The surface to be bound on this ferredoxin from Actinomycetes is made largely of loops, and it mixes acidic side chains and exposed backbone with small hydrophobic patches. An antibody must replace the water around the polar groups with suitable partners while fitting closely against the nonpolar ones. All structures here are models, so every effect on binding is a prediction and none is a measurement.

The target sequence, which may be a single domain of the protein: MTVGVRVHVDADICEEHGQCVFAAPDIFDLGDDGLTYAIQVDDTREPEVLAAQSACPVQAIKLTRVGASGM

The starting antibody Fv: VH: EVQLVESGGGLVQPGGSLRLSCAASGFTMRGLFMHWVRQSPGKGLEWVARIWAGSRVTRYADSVKGRFTISADTSKNTAYLQMNSLRAEDTAIYYCSRGMVEGNGALDYWGQGTLVTVSS VL: DIQMTQSPILLSASVGDRVTITCRASQDVNNWLAWYQQRTNGSPRLLIYSASTLQSGVPSRFSGSRSGTDFTLTISSLQPEDIADYYCQQSLKTPWTFGAGTKVEIK

In silico complex, binder last:
């Protein structure tokens, strides 16, 4: 059972295109500290993080579904 | 009605400084990339810098790093390019442009350009 | 840096001709390539983004295509108002880089 999604952006690949921010502005932000994002979201937000992953021009976003124990 | 208007170009000696402005209208620049691109007979079109307007997330061409600073004042809907330690090879028409969301950094609107001449 | 190699440098054609301009990226840029038109004394104007998507307000005689790292701008039937310089530009990795340009002239 999926209860959340863990989000990881590979900083070595990311080019700060901002496409993830455009796709999921409540989860990703380009602020004074650079790209910041929620490292885990609940399962109701999976469509938003999938959209952000697909929008990344360099494919820097990795998503992992987690179960009830936080896996 | 999207418009970008550059200003601040002029004649300057090597080692001098200039500040370019790019006043935007017809859209809100906060949360978009704004760019400077320059054009010269010797080097054609050359990307200079970009900023995520509303933050300090910036990138620069190697040829201008340490000398040029891009900034934006979102309350005035205006981007800037501070150019220090100018060299003859910086002579160009400087355009500001807007980064397109759908086109991933395609530049959908350009200003008329402002001429910077660096002459000894 | 990703180098964009554009050809030809000069293209001379008649009104009504099909003309093709090519641009080759030195490494994979996916679809993140744009084409611009610049008329004499004008600013660049976006024609095509994402390799093949026509910008709003651009005549349908313009089209773009991609084969690997080779990109093509096609004008299906050259018109007098198409006299201009044309540039490609990649936006996958900074620095954004442009081709050297293609001058299109009539006859």
């Amino acid at each position: 059972m999926t209860v959340g999604v863990r989000v990881h952006v590979d900083a070595d690949i990311c080019e700060e295109h901002g496409q993830c921010v455009f796709a999921a502005p409540d989860i990703f932000d380009l602020g004074d500290d650079g790209l910041t994002y929620a490292i885990q979201v609940d399962d109701t937000r999976e469509p938003e993080v999938l959209a952000a992953q697909s929008a990344c021009p360099v494919q820097a976003i990795k998503l992992t579904r987690v179960g009830a124990s936080g896996m | 009605e999207v418009q970008l208007v550059e200003s601040g170009g002029g004649l300057v000696q090597p080692g001098g400084s200039l500040r370019l402005s790019c006043a935007a209208s017809g859209f809100t620049m906060r949360g978009l990339f704004m760019h400077w691109v320059r054009q010269s007979p010797g080097k054609g079109l050359e990307w200079v810098a970009r900023i995520w307007a509303g933050s300090r997330v910036t990138r620069y061409a190697d040829s201008v790093k340490g000398r040029f600073t891009i900034s934006a004042d979102t309350s005035k809907n205006t981007a800037y390019l501070q150019m220090n330690s100018l060299r003859a090879e910086d002579t160009a028409i400087y355009y500001c442009s807007r980064g397109m969301v759908e086109g991933n950094g395609a530049l959908d609107y350009w200003g008329q350009g402002t001429l910077v001449t660096v002459s000894s | 840096d990703i180098q964009m190699t554009q050809s030809p440098i000069l293209l001379s054609a008649s009104v009504g001709d099909r003309v093709t301009i090519t641009c080759r990226a030195s490494q994979d840029v996916n679809n993140w390539l744009a084409w611009y038109q610049q008329r004499t004394n004008g600013s660049p104007r976006l024609l095509i983004y994402s390799a093949s998507t026509l910008q709003s307000g651009v005549p349908s005689r313009f089209s773009g295509s991609r084969s690997g790292t080779d990109f093509t701008l096609t004008i299906s039937s050259l018109q007098p108002e198409d006299i201009a310089d044309y540039y490609c530009q990649q936006s996958l990795k900074t620095p954004w880089t442009f081709g050297a340009g293609t001058k299109v002239e009539i006859k």

Residues are numbered sequentially along each chain, without an antibody numbering scheme. Each round mutates the best design so far, initially the starting Fv, and is compared with it.

## Round 1: CDR-H2 and CDR-H3

The mutations are heavy-chain S55->L, R56->K and N104->S. S55 rests on target G31, R56 makes a backbone hydrogen bond with target D32, and N104 hydrogen-bonds to target H17 while lying against H17 and P57.

Computed binding goes down sharply. The variant has no reliable placement on the target, so its contacts cannot be read. Leucine may crowd G31, or serine may fall short of H17.

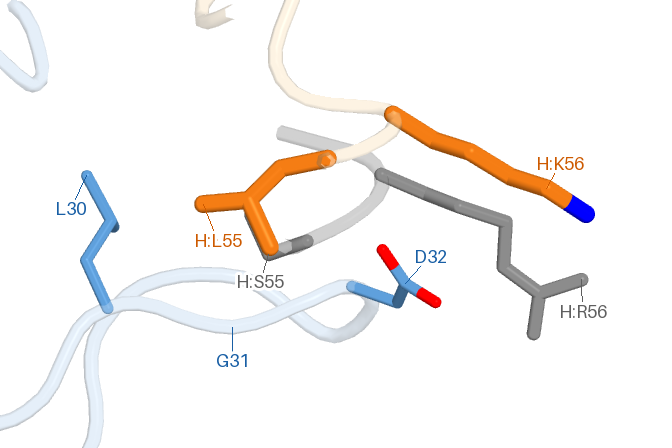
Heavy-chain S55->L and R56->K near target L30, G31 and D32, with old side chains gray, new ones orange and target residues blue. Dashes in these pictures mark polar contacts in a single prediction; the text follows the consensus of the predictions, so the two can differ.

## Round 2: around target H17 and E15

Heavy-chain F33->L accompanies light-chain S91->T and T94->Y. F33 sits against target H17, while S91 and T94 only graze target H17 and E15, respectively.

The result is a steep fall in computed binding, with no dependable bound structure. Leucine lacks a flat face to offer the histidine ring, and tyrosine may be too bulky beside E15.

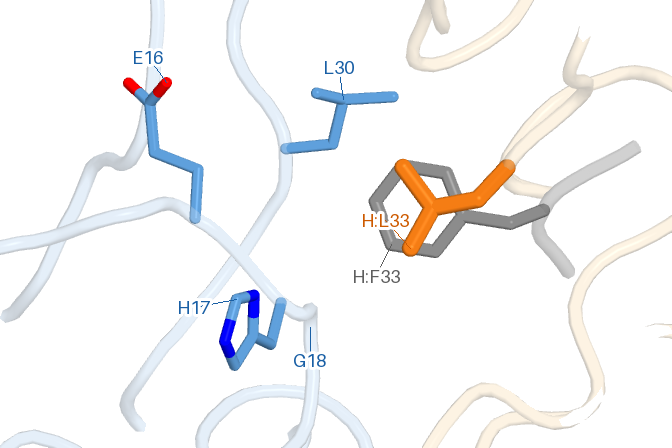
Heavy-chain F33->L with target E16, H17, G18 and L30.

## Round 3: the heavy-chain loops

This round makes heavy-chain G31->R, R50->I and N104->Q. G31 brushes target F22, R50 hydrogen-bonds to the backbone of target E15 and E16, and N104 meets target H17 and P57.

Computed binding goes down a long way, and the docking is uncertain. Isoleucine cannot donate the side-chain hydrogen bonds that arginine does, which may leave the target's backbone unpartnered.

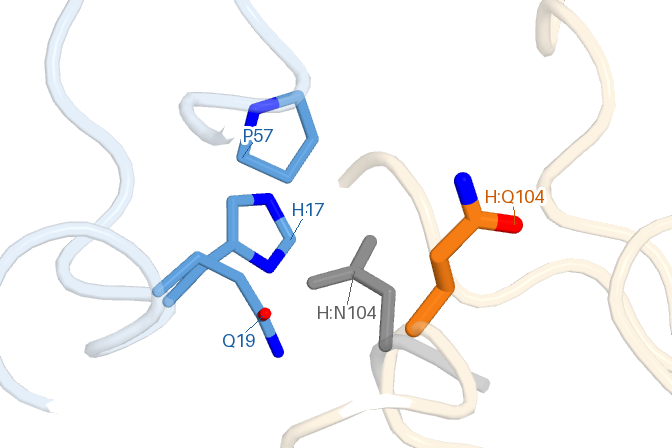
Heavy-chain N104->Q near target H17, Q19 and P57, with the variant laid onto the earlier design's pose.

## Round 4: around target Q19 and P57

Heavy-chain V101->N joins light-chain W32->F and L92->Y. V101 makes a backbone hydrogen bond with target Q19 and touches target F22. W32 covers target P57, and L92 contacts target P57 and V58, with a backbone hydrogen bond to H17.

Here computed binding drops heavily, and no trustworthy complex emerges. All three mutations reshape nonpolar contacts, so a poorer hydrophobic fit is plausible.

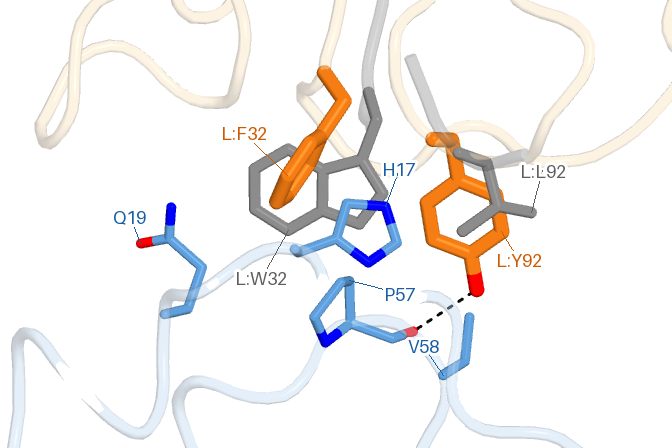
Light-chain L92->Y and W32->F beside target H17, Q19, P57 and V58.

## Round 5: within CDR-H3

The heavy chain receives G99->H, N104->R and A106->G. Only N104 has steady contacts, with target H17 and P57.

Computed binding goes far down, leaving the binding mode unresolved. Arginine may be too long for the space asparagine fills, although the other mutations could also shift the loop.

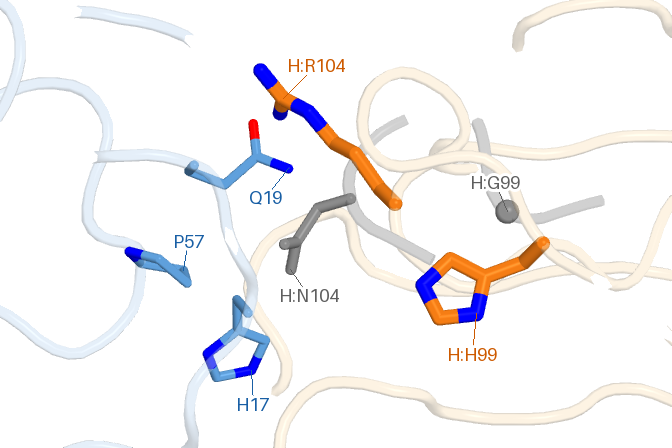
Heavy-chain N104->R and G99->H with target H17, Q19 and P57.

## Round 6: heavy-chain 52 and 104

Heavy-chain W52->H is paired with N104->Q. W52 spreads across target G18, V21, F22 and L30, and N104 hydrogen-bonds to target H17.

A large decline in computed binding follows, without a credible pose. The smaller, more polar histidine probably covers this hydrophobic patch less well, and glutamine's extra carbon may misplace the amide.

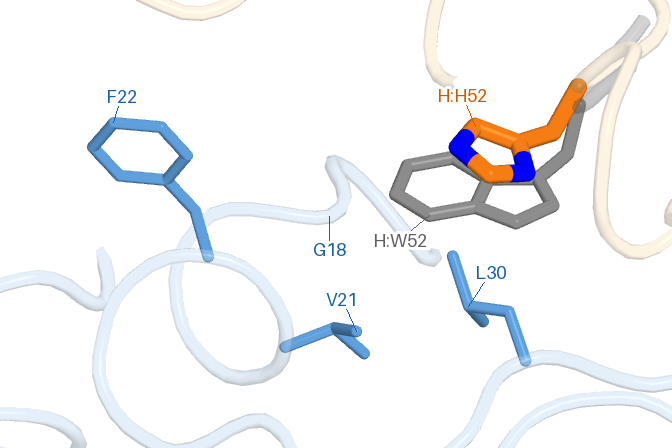
Heavy-chain W52->H facing target G18, V21, F22 and L30.

## Round 7: two arginines and a tryptophan

The mutations are heavy-chain R50->H and R56->K, with light-chain W32->V. The old residues meet the target at the E15 and E16 backbone, at D32 and at P57, respectively.

Computed binding goes down markedly, and the model cannot place the antibody with assurance. Lysine keeps the positive charge, but histidine lacks arginine's reach and valine offers proline no ring to stack against. Either loss could contribute.

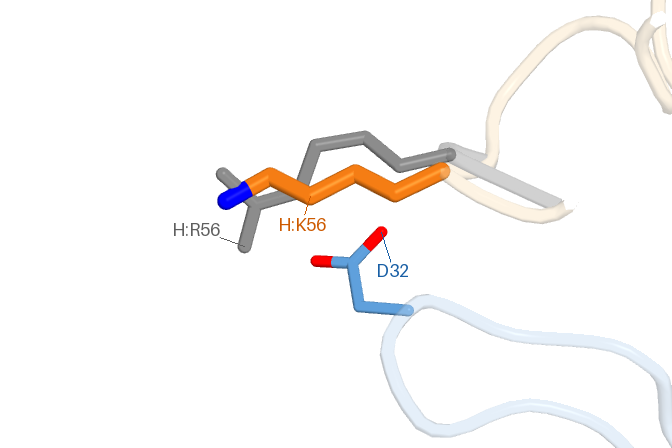
Heavy-chain R56->K next to target D32.

## Round 8: heavy-chain 32 and 59

This round tries heavy-chain L32->Y and R59->H. L32 touches target F22, while R59 lies along target E15 and forms salt bridges with E15 and E16.

Computed binding falls a great deal, with no settled arrangement of the partners. Histidine is short and mostly neutral at physiological pH, so it probably cannot sustain the salt bridges. The tyrosine's share is unknown.

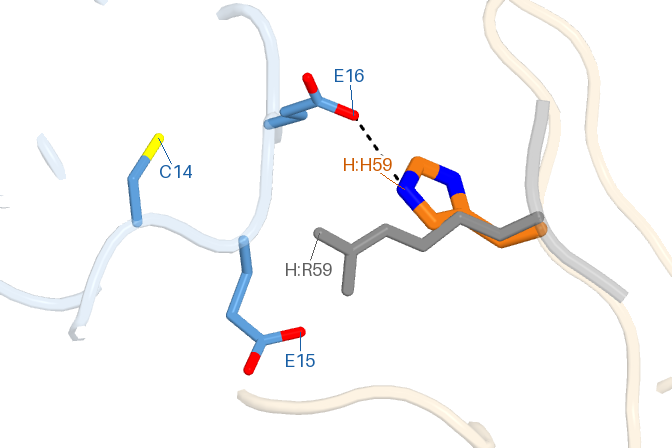
Heavy-chain R59->H near target C14, E15 and E16.

## Round 9: a valine and a tryptophan

Heavy-chain V101->P comes with light-chain W32->F. V101 contacts target F22 and makes the backbone hydrogen bond with Q19, and W32 lies over target P57.

Down goes computed binding, by a wide margin, and the pose is unreliable. Proline has no backbone NH and restricts the loop's shape, which could disturb the bond to Q19. The smaller ring over P57 may also count.

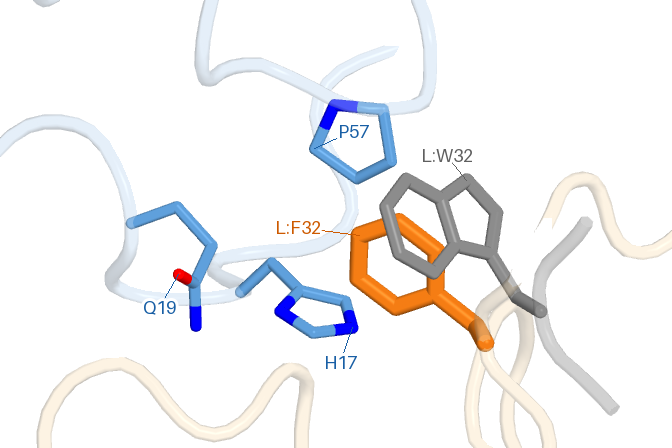
Light-chain W32->F beside target H17, Q19 and P57.

## Round 10: heavy-chain 57 and 104

The pair is heavy-chain V57->A and N104->Q. V57 nestles against target E16 and L30, and N104 against target H17 and P57.

Computed binding goes down steeply, with no convincing complex. Alanine may leave a gap beside L30, but N104->Q is also present in rounds 3 and 6 and could explain the loss.

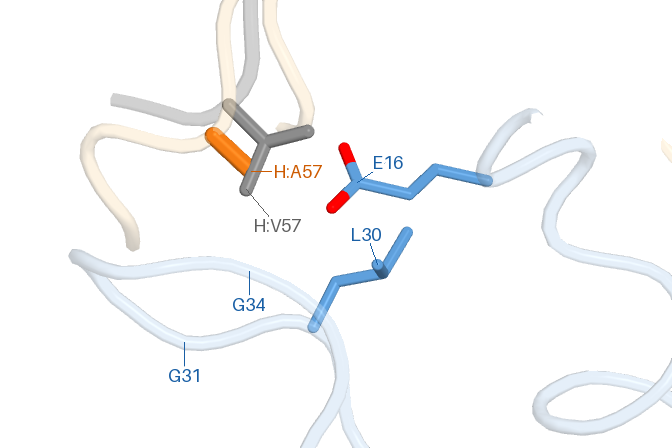
Heavy-chain V57->A with target E16, L30, G31 and G34.

## Round 11: heavy-chain 56, 100 and 104

The heavy chain takes R56->N, M100->T and N104->F. R56 has its backbone hydrogen bond with target D32, M100 skims target Q19, and N104 hydrogen-bonds to target H17.

Computed binding goes down, and the placement remains doubtful. Phenylalanine cannot reproduce the amide's hydrogen bond, and asparagine at 56 removes a positive charge near an acid. Both are possible causes.

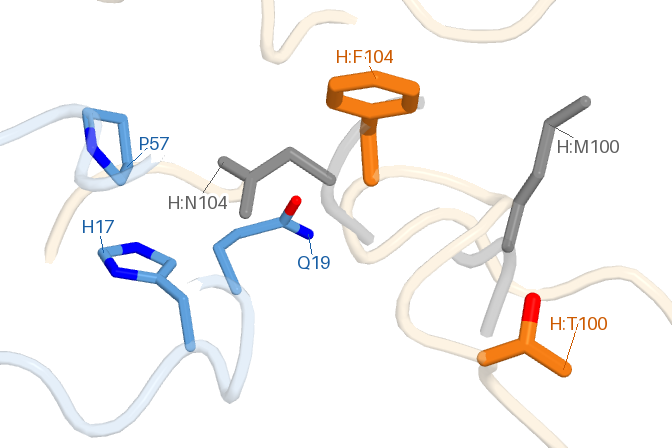
Heavy-chain N104->F and M100->T near target H17, Q19 and P57.

## Round 12: heavy-chain 33 and 50

Heavy-chain F33->Y is combined with R50->A. F33 adjoins target H17, and R50 bonds to the backbone of target E15 and E16.

The pair brings computed binding down and yields no firm pose. Like isoleucine and histidine before it, alanine removes the long, charged donor at 50. That is a consistent explanation, though each replacement comes with other mutations.

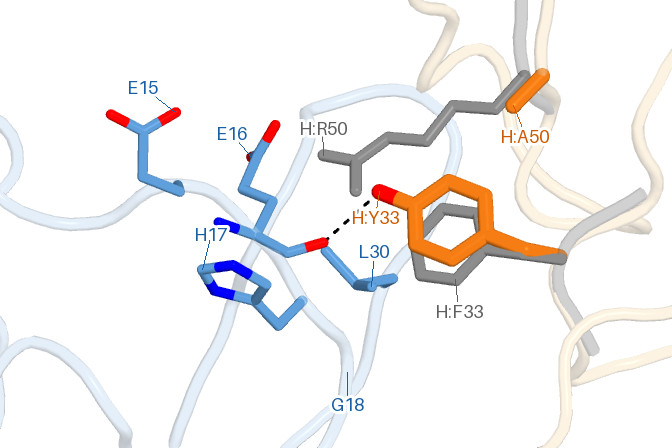
Heavy-chain F33->Y and R50->A with target E15, E16, H17, G18 and L30.

## Round 13: two isoleucines

The mutations are heavy-chain W52->I and N104->I. W52 covers the target patch around F22 and L30, and N104 pairs with target H17.

Computed binding sinks substantially, and the bound geometry is unclear. Isoleucine is hydrophobic but, like histidine, much smaller than tryptophan, suggesting that breadth matters at 52. At 104 it offers no side-chain hydrogen bond.

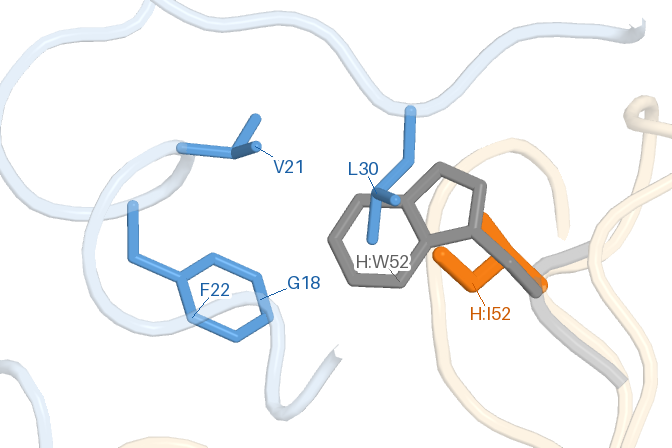
Heavy-chain W52->I near target G18, V21, F22 and L30, with the variant laid onto the earlier design's pose.

## Round 14: heavy-chain 30 and 57

This round makes heavy-chain R30->S and V57->L. R30 has no lasting contact with the target, while V57 touches target E16 and L30.

Computed binding goes up, and the variant becomes the best design so far. S30 stays clear of the target, but L57 keeps valine's contacts and also reaches target G34. Heavy-chain F33 now meets target L30, and R56 settles against target D32. Heavy-chain W52 loses target G18, and light-chain W96 loses target H17.

Leucine's longer side chain plausibly fills the space better, which would also fit round 10. An indirect effect of S30 cannot be excluded.

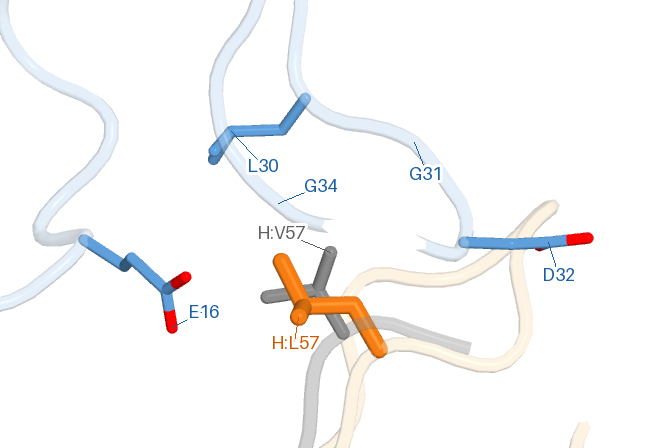
Heavy-chain V57->L among target E16, L30, G31, D32 and G34.

## Round 15: heavy-chain 58, 99 and 103

On the design carrying heavy-chain S30 and L57, the same chain receives T58->S, G99->H and G103->S. None of the old residues steadily contacts the target.

Computed binding goes up strongly, and all three mutations are carried forward. The new residues make no steady contacts either, yet the interface shifts. Heavy-chain R50 gains a salt bridge with target E16, and V101 closes against target G18 and Q19. Heavy-chain L32 leaves target F22, and F33 leaves target H17 and L30.

Replacing two flexible glycines may steady CDR-H3 in a useful shape, though the contacts cannot establish this. G99->H also appears in round 5, so it does not guarantee a gain.

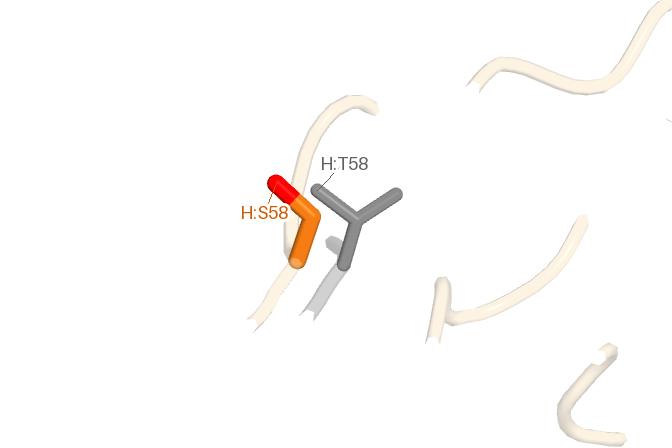
Heavy-chain T58->S, with no target residue close enough to be drawn.

## Round 16: light-chain 32 and 92

Light-chain W32->F and L92->F are made on the round 15 design. W32 here touches target H17, Q19 and P57. L92 contacts target P57 and V58 and has a backbone hydrogen bond with H17.

Computed binding goes down sharply, and neither mutation is kept. F92 retains leucine's contacts, but F32 no longer reaches target Q19, and heavy-chain S55 loses target G31. Heavy-chain F33 regains target L30, heavy-chain R59 hydrogen-bonds to the target C14 backbone, and light-chain S91 gains a backbone hydrogen bond with target H17.

Reduced coverage by the smaller ring would fit rounds 4, 7 and 9 too, but these contact changes do not fully explain so large a fall.

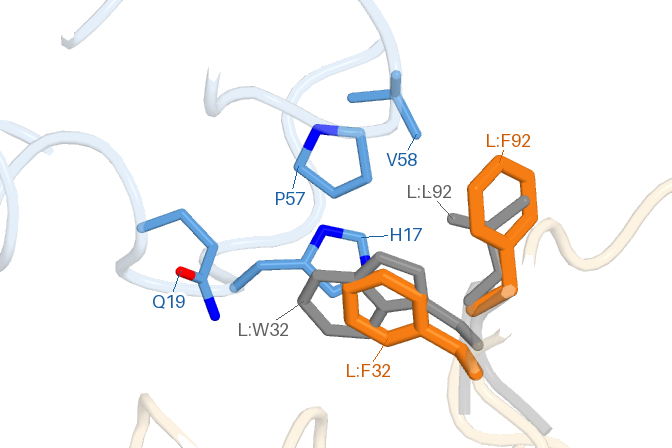
Light-chain L92->F and W32->F against target H17, Q19, P57 and V58.

## What the target asks of a binder

The best design overall comes from round 15 and carries heavy-chain R30->S, V57->L, T58->S, G99->H and G103->S. Its computed binding is far above the start's, with moderate confidence in the modeled interface.

Its sequence: VH: EVQLVESGGGLVQPGGSLRLSCAASGFTMSGLFMHWVRQSPGKGLEWVARIWAGSRLSRYADSVKGRFTISADTSKNTAYLQMNSLRAEDTAIYYCSRHMVESNGALDYWGQGTLVTVSS VL: DIQMTQSPILLSASVGDRVTITCRASQDVNNWLAWYQQRTNGSPRLLIYSASTLQSGVPSRFSGSRSGTDFTLTISSLQPEDIADYYCQQSLKTPWTFGAGTKVEIK

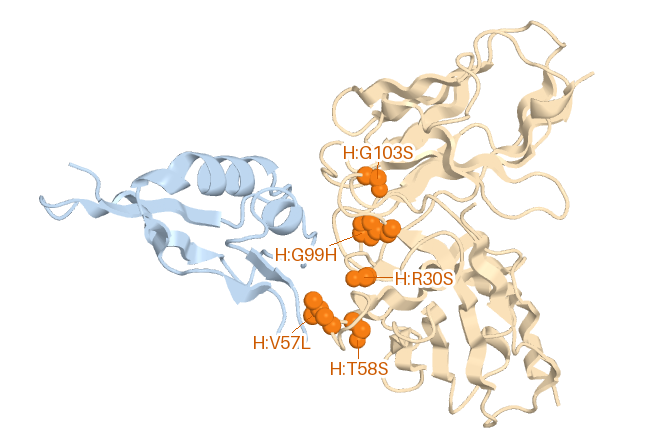
The whole final complex, with the target pale blue, the binder pale orange and side chains that differ from the start as orange spheres.

No mutation is tested alone, so preferences at individual positions are inferences. The predictions favor long, positive side chains facing target E15 and E16, supplied by heavy-chain R50 and R59, with light-chain K93 and T94 also meeting E15. Around target L30 they favor a broad ring at heavy-chain 52 and leucine at 57, while heavy-chain S55 and R56 follow target G31 and D32.

At target G18 and Q19, the models favor heavy-chain V101, a compact nonpolar residue with a backbone able to hydrogen-bond, and neighboring E102 rests on target F22. Across target H17, Q19, P57 and V58, they favor the large light-chain W32 ring beside aliphatic L92, with light-chain N30 bonding to the P57 backbone. The CDR-H3 residues H99 and S103 are worth keeping together with heavy-chain S58, although none steadily touches the target.

The predictions argue against removing the arginines at the acidic loop or shrinking the tryptophans at heavy-chain 52 and light-chain 32. They also advise caution in replacing heavy-chain N104: it is not among the final design's main contacts, but every variant that changes it has lower computed binding.